Side-chain changes in a minibinder against a Shewanella adhesin biosynthesis regulator

The target was a Shewanella protein of the adhesin biosynthesis transcription regulatory family, possibly represented by a single domain. Its binding site was a largely helical patch in which nonpolar side chains lay between basic and acidic ones.

Target sequence: MNYLLPGSEPAERMNLIIDGTNMTSKAQIGALLEHYVNGLPAARACARYGIELSNFERAQTRLEAEAERIERIKEIDWARFGYQSQKTAPTYQLSDNNAGESA

Starting minibinder, 84 residues: GDEEFVALARELVRDPGITEDQLAEVAAAMVAKVRELQAIVDNPAYSAETRATAKFFQDQLDDLLAQAQRRHERMKRERKRREQ

Predicted structure:
Amino acid sequence: MNYLLPGSEPAERMNLIIDGTNMTSKAQIGALLEHYVNGLPAARACARYGIELSNFERAQTRLEAEAERIERIKEIDWARFGYQSQKTAPTYQLSDNNAGESA
Amino acid sequence: GDEEFVALARELVRDPGITEDQLAEVAAAMVAKVRELQAIVDNPAYSAETRATAKFFQDQLDDLLAQAQRRHERMKRERKRREQ
Repeated sequence: MNYLLPGSEPAERMNLIIDGTNMTSKAQIGALLEHYVNGLPAARACARYGIELSNFERAQTRLEAEAERIERIKEIDWARFGYQSQKTAPTYQLSDNNAGESA
Repeated sequence: GDEEFVALARELVRDPGITEDQLAEVAAAMVAKVRELQAIVDNPAYSAETRATAKFFQDQLDDLLAQAQRRHERMKRERKRREQ
């Protein structure tokens, strides 16, 4: 399951997710940040920070589980708060569909 | 040059007789070469063709490095199992 996209994640987002895992190893966290924020291949990140690739992969699994948990909370909150952004759709959809003609 | 380095690294990573320490040395050499290639990849003073060639070898070394790391971990696990 891939809730995280290597090289495409903002550092602030990664730090929040990592905080939820209770990881404390600075080397492991540094390697994860290089991989997810900067796109450094996993093998290079592991070599740079002196950690085993198997440990890094286990940490990725923990991190993906936390990302999934956060997404599920967000989905529940969205449904629960009942934000109705689509209720303006009648006005929004009627005027824009073929607007090029009325110029 | 770099093609010969990659070919030799590939042979060593796959060598059934390689020792744990030798494999670690090969991995360290690959990391150093990848760093050297990154300096070329990141430098616009080099032509696009030169940077692409460096990237091509770098990608191959990244793959070999992962293979070496997995193999090194297996060798460590087997050694520790024998020492129990």

The site ran from Pro41 to Glu57 of the target, with Arg44 and Arg48 providing positive charge, Glu52 and Glu57 negative charge, and Ala43 and Leu53 nonpolar surface. The binder met it mainly through its third helix, with support from the second. All structures and outcomes described here were computed from models of the interface, and none was measured. Each round altered the parent sequence, meaning the best design up to that point.

The first round changed arginine 14 to glutamine in the binder's first helix, where the arginine had no consistent contact with the target. The variant was predicted to bind less avidly than the parent sequence and was set aside. It could not be placed reliably on the target, and no interface contact explained the loss.

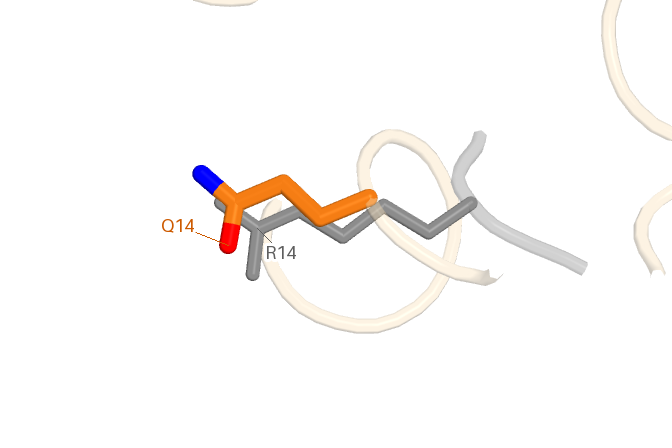
Arginine 14 to glutamine, with no target residue near enough to draw; close-ups show the old side chain in gray, the new in orange and target residues in blue. Dashes in these pictures mark polar contacts in a single prediction; the description keeps to bonds found in a majority of the models.

The second round changed aspartate 62 to leucine in the third helix. The aspartate had rested against the target's Pro41 and Arg44 and formed a salt bridge with the latter. The predicted outcome, relative to the parent sequence, was a large loss. No dependable binding arrangement emerged. Leucine is similar in shape but uncharged, so losing the salt bridge was a likely cause.

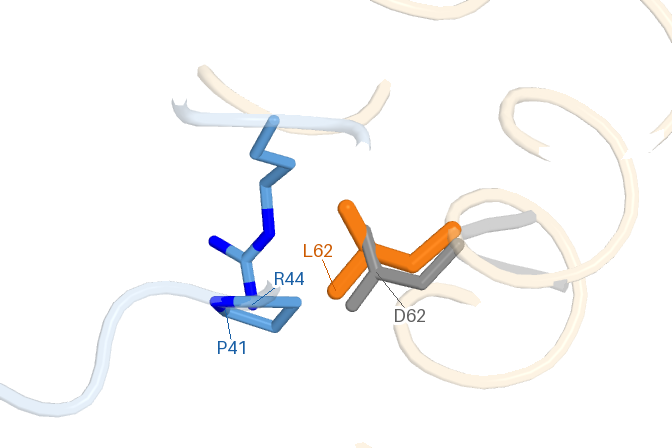
Aspartate 62 to leucine, laid onto the parent's pose beside target Pro41 and Arg44.

The third round combined valine 34 to alanine with arginine 35 to lysine, both in the second helix. The valine had lain against target Arg44, while the binder's arginine had no regular partner on the target. Modelled binding rose sharply, and the double variant became the parent sequence. Ala34 still touched target Arg44, and Lys35 remained unengaged, so the contacts did not explain the gain. Alanine is smaller than valine and more at home in a helix, which may have improved the fit, but neither change was tested alone.

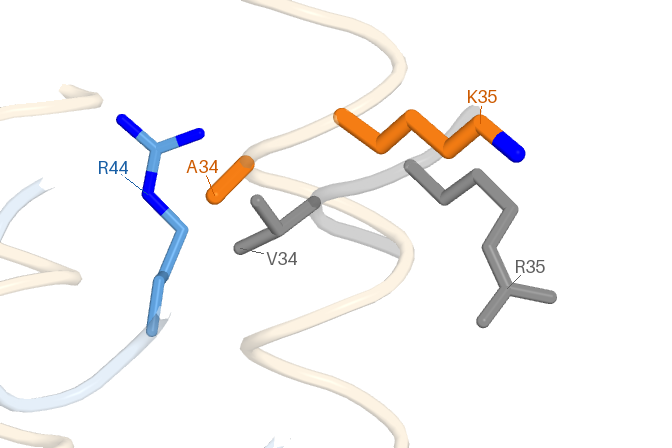
Valine 34 to alanine and arginine 35 to lysine, with target Arg44.

Next came glutamate 73 to histidine in the third helix. The glutamate had lain against the target's Glu52, despite their like charges, and had hydrogen-bonded to the backbone of target Leu53 and Ser54 and to the Ser54 side chain. With this change, the modelled complex seemed far more loosely bound, and its geometry was uncertain. A carboxylate can accept hydrogen bonds from several neighbouring donors at once, an arrangement that a histidine ring probably could not reproduce.

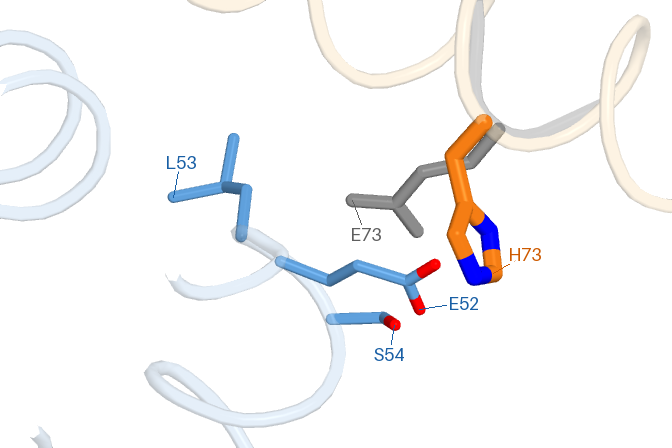
Glutamate 73 to histidine, laid onto the parent's pose beside target Glu52, Leu53 and Ser54.

The fifth round changed alanine 66 to tyrosine in the third helix, where the alanine had only grazed the target's Ala43 and Leu53. This was expected to lower affinity. Tyr66 did reach target Leu53 and formed a hydrogen bond with target Glu57, but fitting so large a ring between the helices may have cost more than these contacts returned.

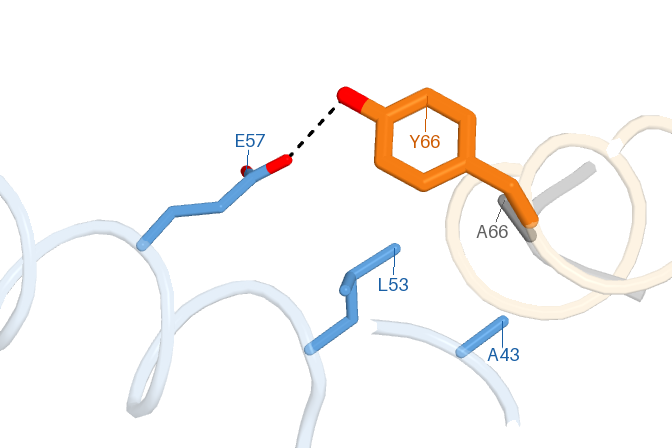
Alanine 66 to tyrosine, with target Ala43, Leu53 and Glu57.

The sixth round changed alanine 34 to serine, replacing the methyl group that touched target Arg44. The variant was predicted to bind far less avidly than the parent sequence and had no well-defined placement. Since serine is scarcely larger than alanine, its polarity or its weaker preference for helices was a more plausible cause than crowding.

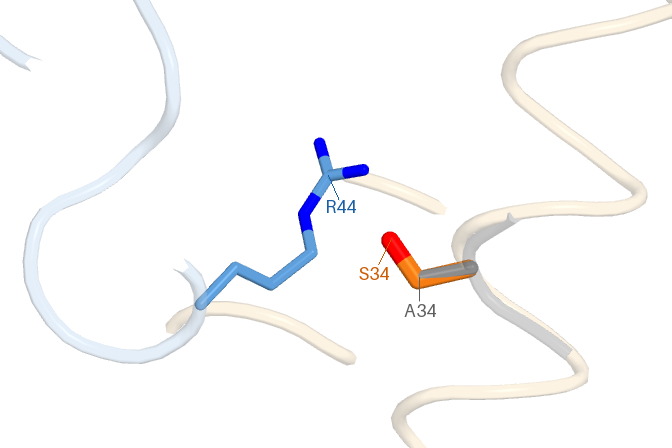
Alanine 34 to serine, laid onto the parent's pose beside target Arg44.

The seventh round changed arginine 70 to tyrosine in the third helix. The arginine had leaned on the target's Leu53 and formed a salt bridge with its Glu57. Against the parent sequence, the computed outcome was a large loss. The new contacts could not be established. Tyrosine offers nonpolar surface and a hydroxyl group, but these presumably could not replace a positive charge on a long, flexible chain.

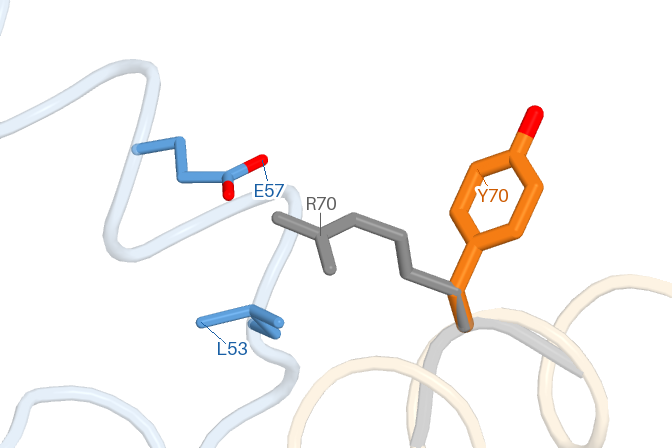
Arginine 70 to tyrosine, laid onto the parent's pose beside target Leu53 and Glu57.

The eighth round tried aspartate 62 to glutamate, at the position that touched target Pro41 and paired with target Arg44. Binding dropped steeply in the model, which gave no trustworthy complex. Glutamate keeps the charge and adds only a methylene group. Taken with the leucine result, this suggested that the site needed both a carboxylate and the short reach of aspartate.

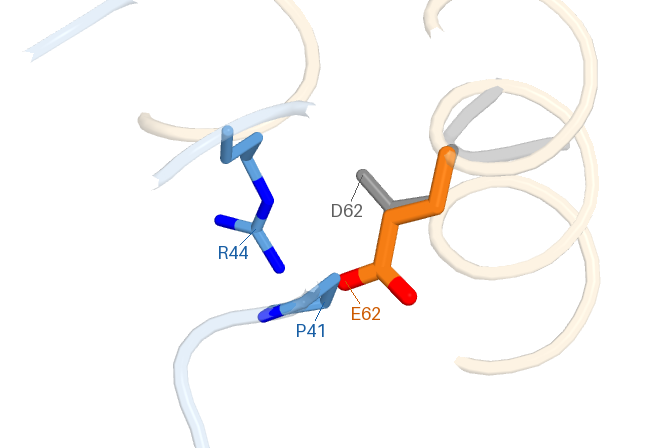
Aspartate 62 to glutamate, laid onto the parent's pose beside target Pro41 and Arg44.

The ninth round paired arginine 70 to tryptophan with lysine 76 to glutamate, both in the third helix. The arginine had engaged target Leu53 and Glu57, and the lysine had formed a salt bridge with target Glu52. With both changes, the predicted complex seemed much more loosely bound, and its arrangement was unresolved. Removing positive partners from the acidic side of the site while adding a negative charge was probably unfavourable, although the share of each change was unknown.

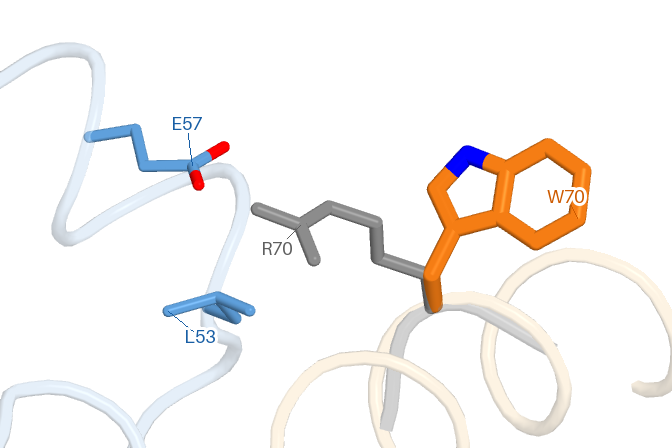
Arginine 70 to tryptophan, laid onto the parent's pose beside target Leu53 and Glu57.

The tenth round changed arginine 70 to phenylalanine, again replacing the side chain that spanned target Leu53 and Glu57. This was expected to lower affinity greatly, and the binder could not be positioned with any certainty. Phenylalanine might suit a neighbouring leucine but has no charge to offer a glutamate. All the aromatic replacements here removed the salt bridge, a likely common cause of their losses.

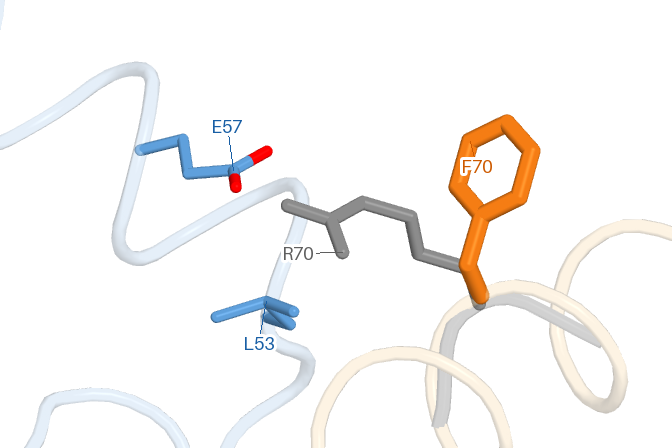
Arginine 70 to phenylalanine, laid onto the parent's pose beside target Leu53 and Glu57.

The eleventh round changed glutamate 73 to glutamine, at the residue that sat beside target Glu52 and hydrogen-bonded to target Leu53 and Ser54. The variant was predicted to bind much less avidly than the parent sequence, with no reliable bound structure. Glutamine preserves the length and removes the like-charge pairing, but its neutral amide is a weaker hydrogen-bond acceptor. The carboxylate's bonds therefore appeared to outweigh any repulsion from Glu52.

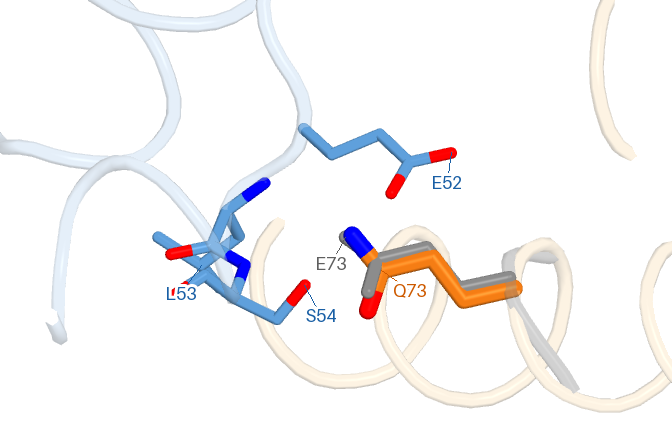
Glutamate 73 to glutamine, laid onto the parent's pose beside target Glu52, Leu53 and Ser54.

The twelfth round combined alanine 34 to tyrosine with glutamate 73 to tyrosine. The alanine had touched target Arg44, and the glutamate had engaged the target from Glu52 to Ser54. Compared with the parent sequence, the predicted result was a heavy loss. The model left the binder's position in doubt. Crowding near Arg44 and loss of the carboxylate's hydrogen bonds were both plausible, and this variant could not separate them.

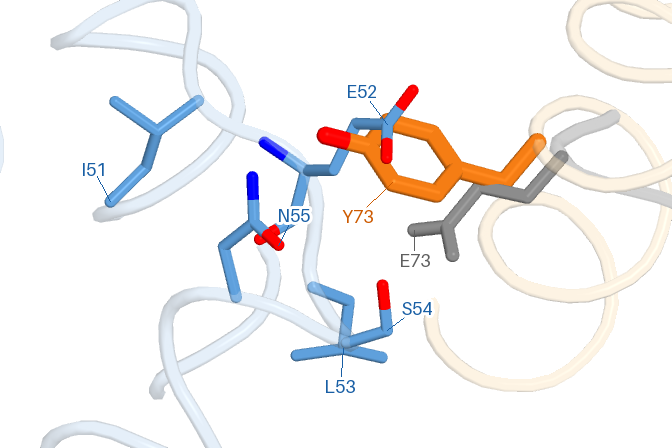
Glutamate 73 to tyrosine, laid onto the parent's pose beside target Ile51, Glu52, Leu53, Ser54 and Asn55.

The thirteenth round tried alanine 34 to glutamate, at the same contact with target Arg44. Modelled binding dropped. Glu34 kept the packing and added a salt bridge to Arg44, but the binder's Lys55 now lay close to that arginine, positive charge against positive charge. This repulsion, or the glutamate's extra bulk, may have outweighed the new pairing, although the salt bridge might explain why the loss was milder than with serine.

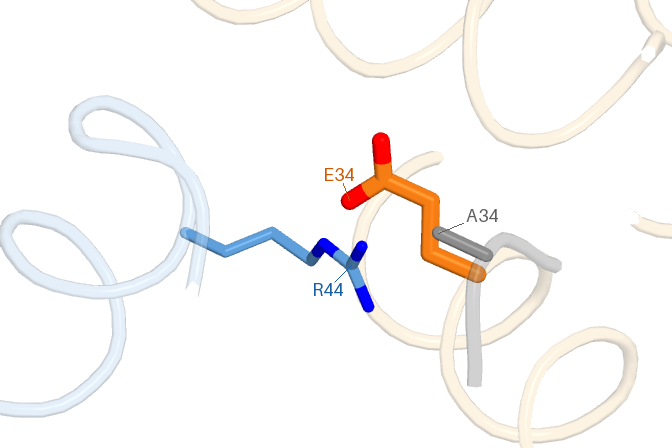
Alanine 34 to glutamate, with target Arg44.

The fourteenth round changed methionine 30 to isoleucine in the second helix, where the methionine had no sustained contact with the target. With this change, the modelled complex seemed more tightly bound, and the variant became the parent sequence. Ile30 made no regular contact either, so the interface offered no direct explanation. A less flexible nonpolar side chain may have improved the binder's internal packing.

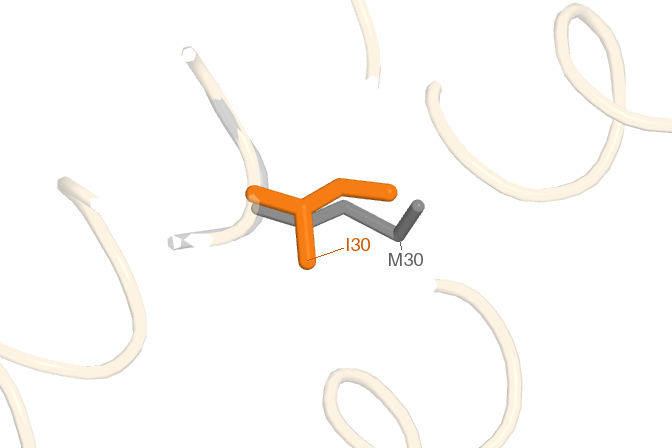
Methionine 30 to isoleucine, with no target residue near enough to draw.

The fifteenth round joined glutamate 73 to valine with lysine 76 to histidine. The glutamate had hydrogen-bonded to target Leu53 and Ser54, and the lysine had paired with target Glu52. Together the changes were expected to lower affinity severely, and no credible binding geometry was obtained. A valine side chain cannot form hydrogen bonds, and histidine is mostly uncharged at neutral pH, so either change could have contributed.

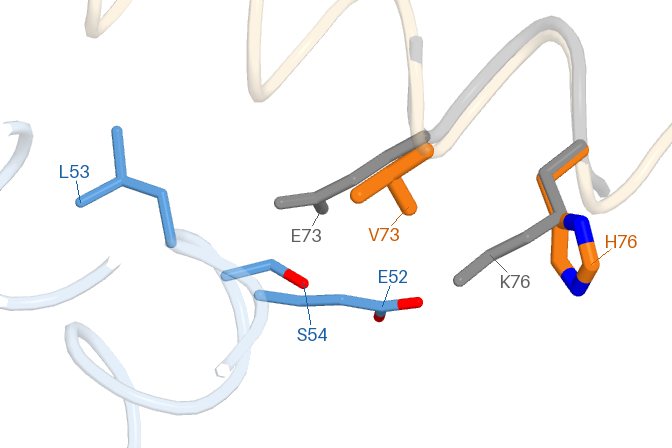
Glutamate 73 to valine and lysine 76 to histidine, with target Glu52, Leu53 and Ser54.

The sixteenth round changed alanine 34 to proline, where the second helix met target Arg44. This binder was predicted to bind far less avidly than the parent sequence, and its contacts could not be assigned. Proline lacks the backbone amide hydrogen used in helical hydrogen bonding, so it probably distorted the helix at the interface.

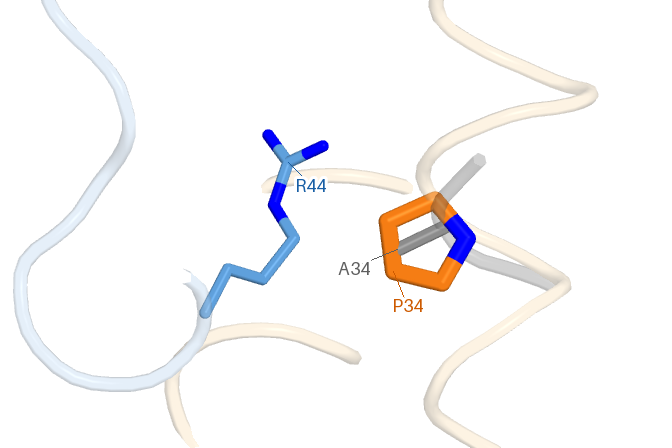
Alanine 34 to proline, laid onto the parent's pose beside target Arg44.

The seventeenth round changed valine 31 to leucine in the second helix, where the valine had just brushed target Ala47. With the parent sequence as the reference, the computed outcome was a loss. Leu31 rested against target Arg44 and Ala47, but the binder's Ala34 lost its own contact with Arg44. The longer side chain seemed to have gained its packing by displacing a more favourable arrangement.

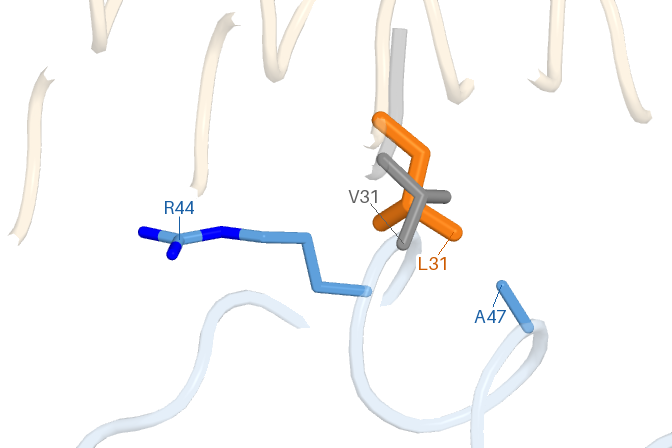
Valine 31 to leucine, with target Arg44 and Ala47.

The eighteenth round tried glutamate 73 to arginine, reversing the charge of the residue that lay beside target Glu52 and bonded to target Leu53 and Ser54. Predicted binding fell sharply, leaving no settled picture of the complex. Arginine could in principle pair with Glu52, but it donates hydrogen bonds where the glutamate accepted them. As with the other replacements here, the missing carboxylate was the likely cause.

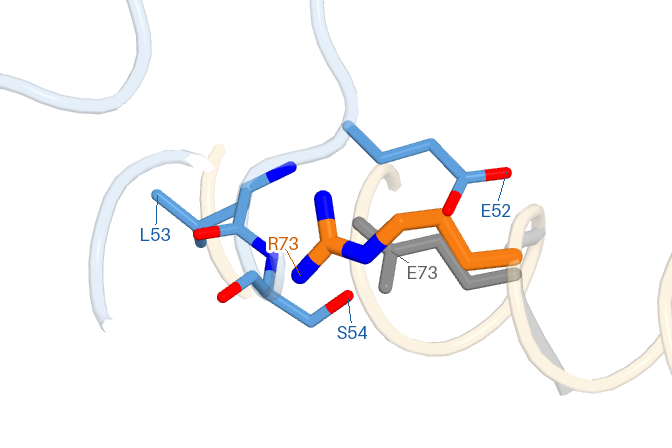
Glutamate 73 to arginine, laid onto the parent's pose beside target Glu52, Leu53 and Ser54.

The nineteenth round changed lysine 35 to aspartate in the second helix, where the lysine had no lasting contact with the target. This was expected to raise affinity, and the change was kept. Asp35 formed salt bridges with the target's Arg44 and Arg48. Neither arginine nor lysine at this position had engaged that basic patch, so the gain probably came from supplying a complementary charge.

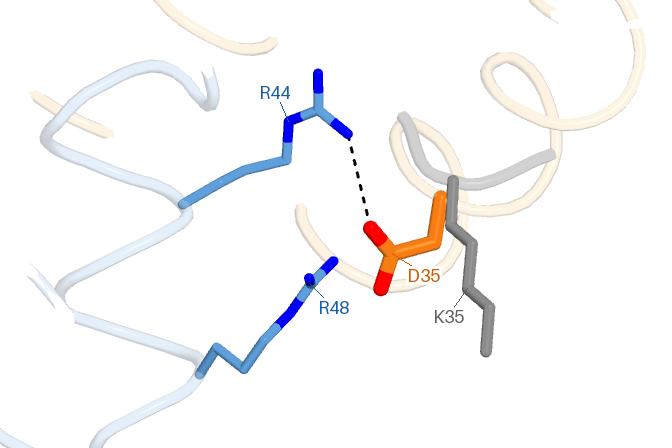
Lysine 35 to aspartate, with target Arg44 and Arg48.

This variant was the best design overall and was predicted to bind far more strongly than the starting binder. It differed from the start by methionine 30 to isoleucine, valine 34 to alanine and arginine 35 to aspartate.

Final sequence: GDEEFVALARELVRDPGITEDQLAEVAAAIVAKADELQAIVDNPAYSAETRATAKFFQDQLDDLLAQAQRRHERMKRERKRREQ

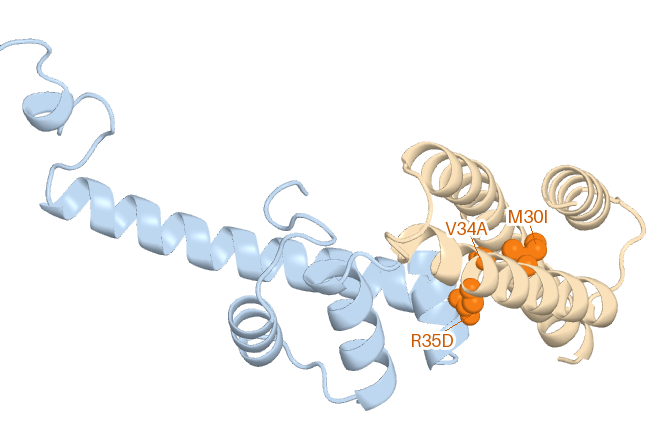
The whole final complex, with the target in pale blue, the binder in pale orange and the side chains that differ from the start as orange spheres.

Taken together, the predictions favoured a binder that met the target's Arg44 and Arg48 with short acidic side chains. Aspartate suited binder positions 35 and 62, and at 62 even glutamate was a poor substitute. Position 34 favoured small, helix-forming alanine over serine, glutamate or proline, while isoleucine was preferred to methionine at position 30, outside the direct contacts. The binder's Gln38, Gln58, Leu65 and Gln69 completed the interface around target Ala43, Arg44 and Leu53, but they were never varied, so their preferences remained unknown.

On the acidic side of the site, the predictions favoured the binder's Arg70 against target Leu53 and Glu57, and its Glu73 as a hydrogen-bond acceptor for target Leu53 and Ser54, despite the nearby like charge. The binder's Lys76 paired with target Glu52, although its contribution was never isolated. The changes to avoid were aromatic rings at position 70, loss of the carboxylate at 62 or 73, and the bulkier side chains tried at 31 and 66, which added contacts yet lowered predicted affinity.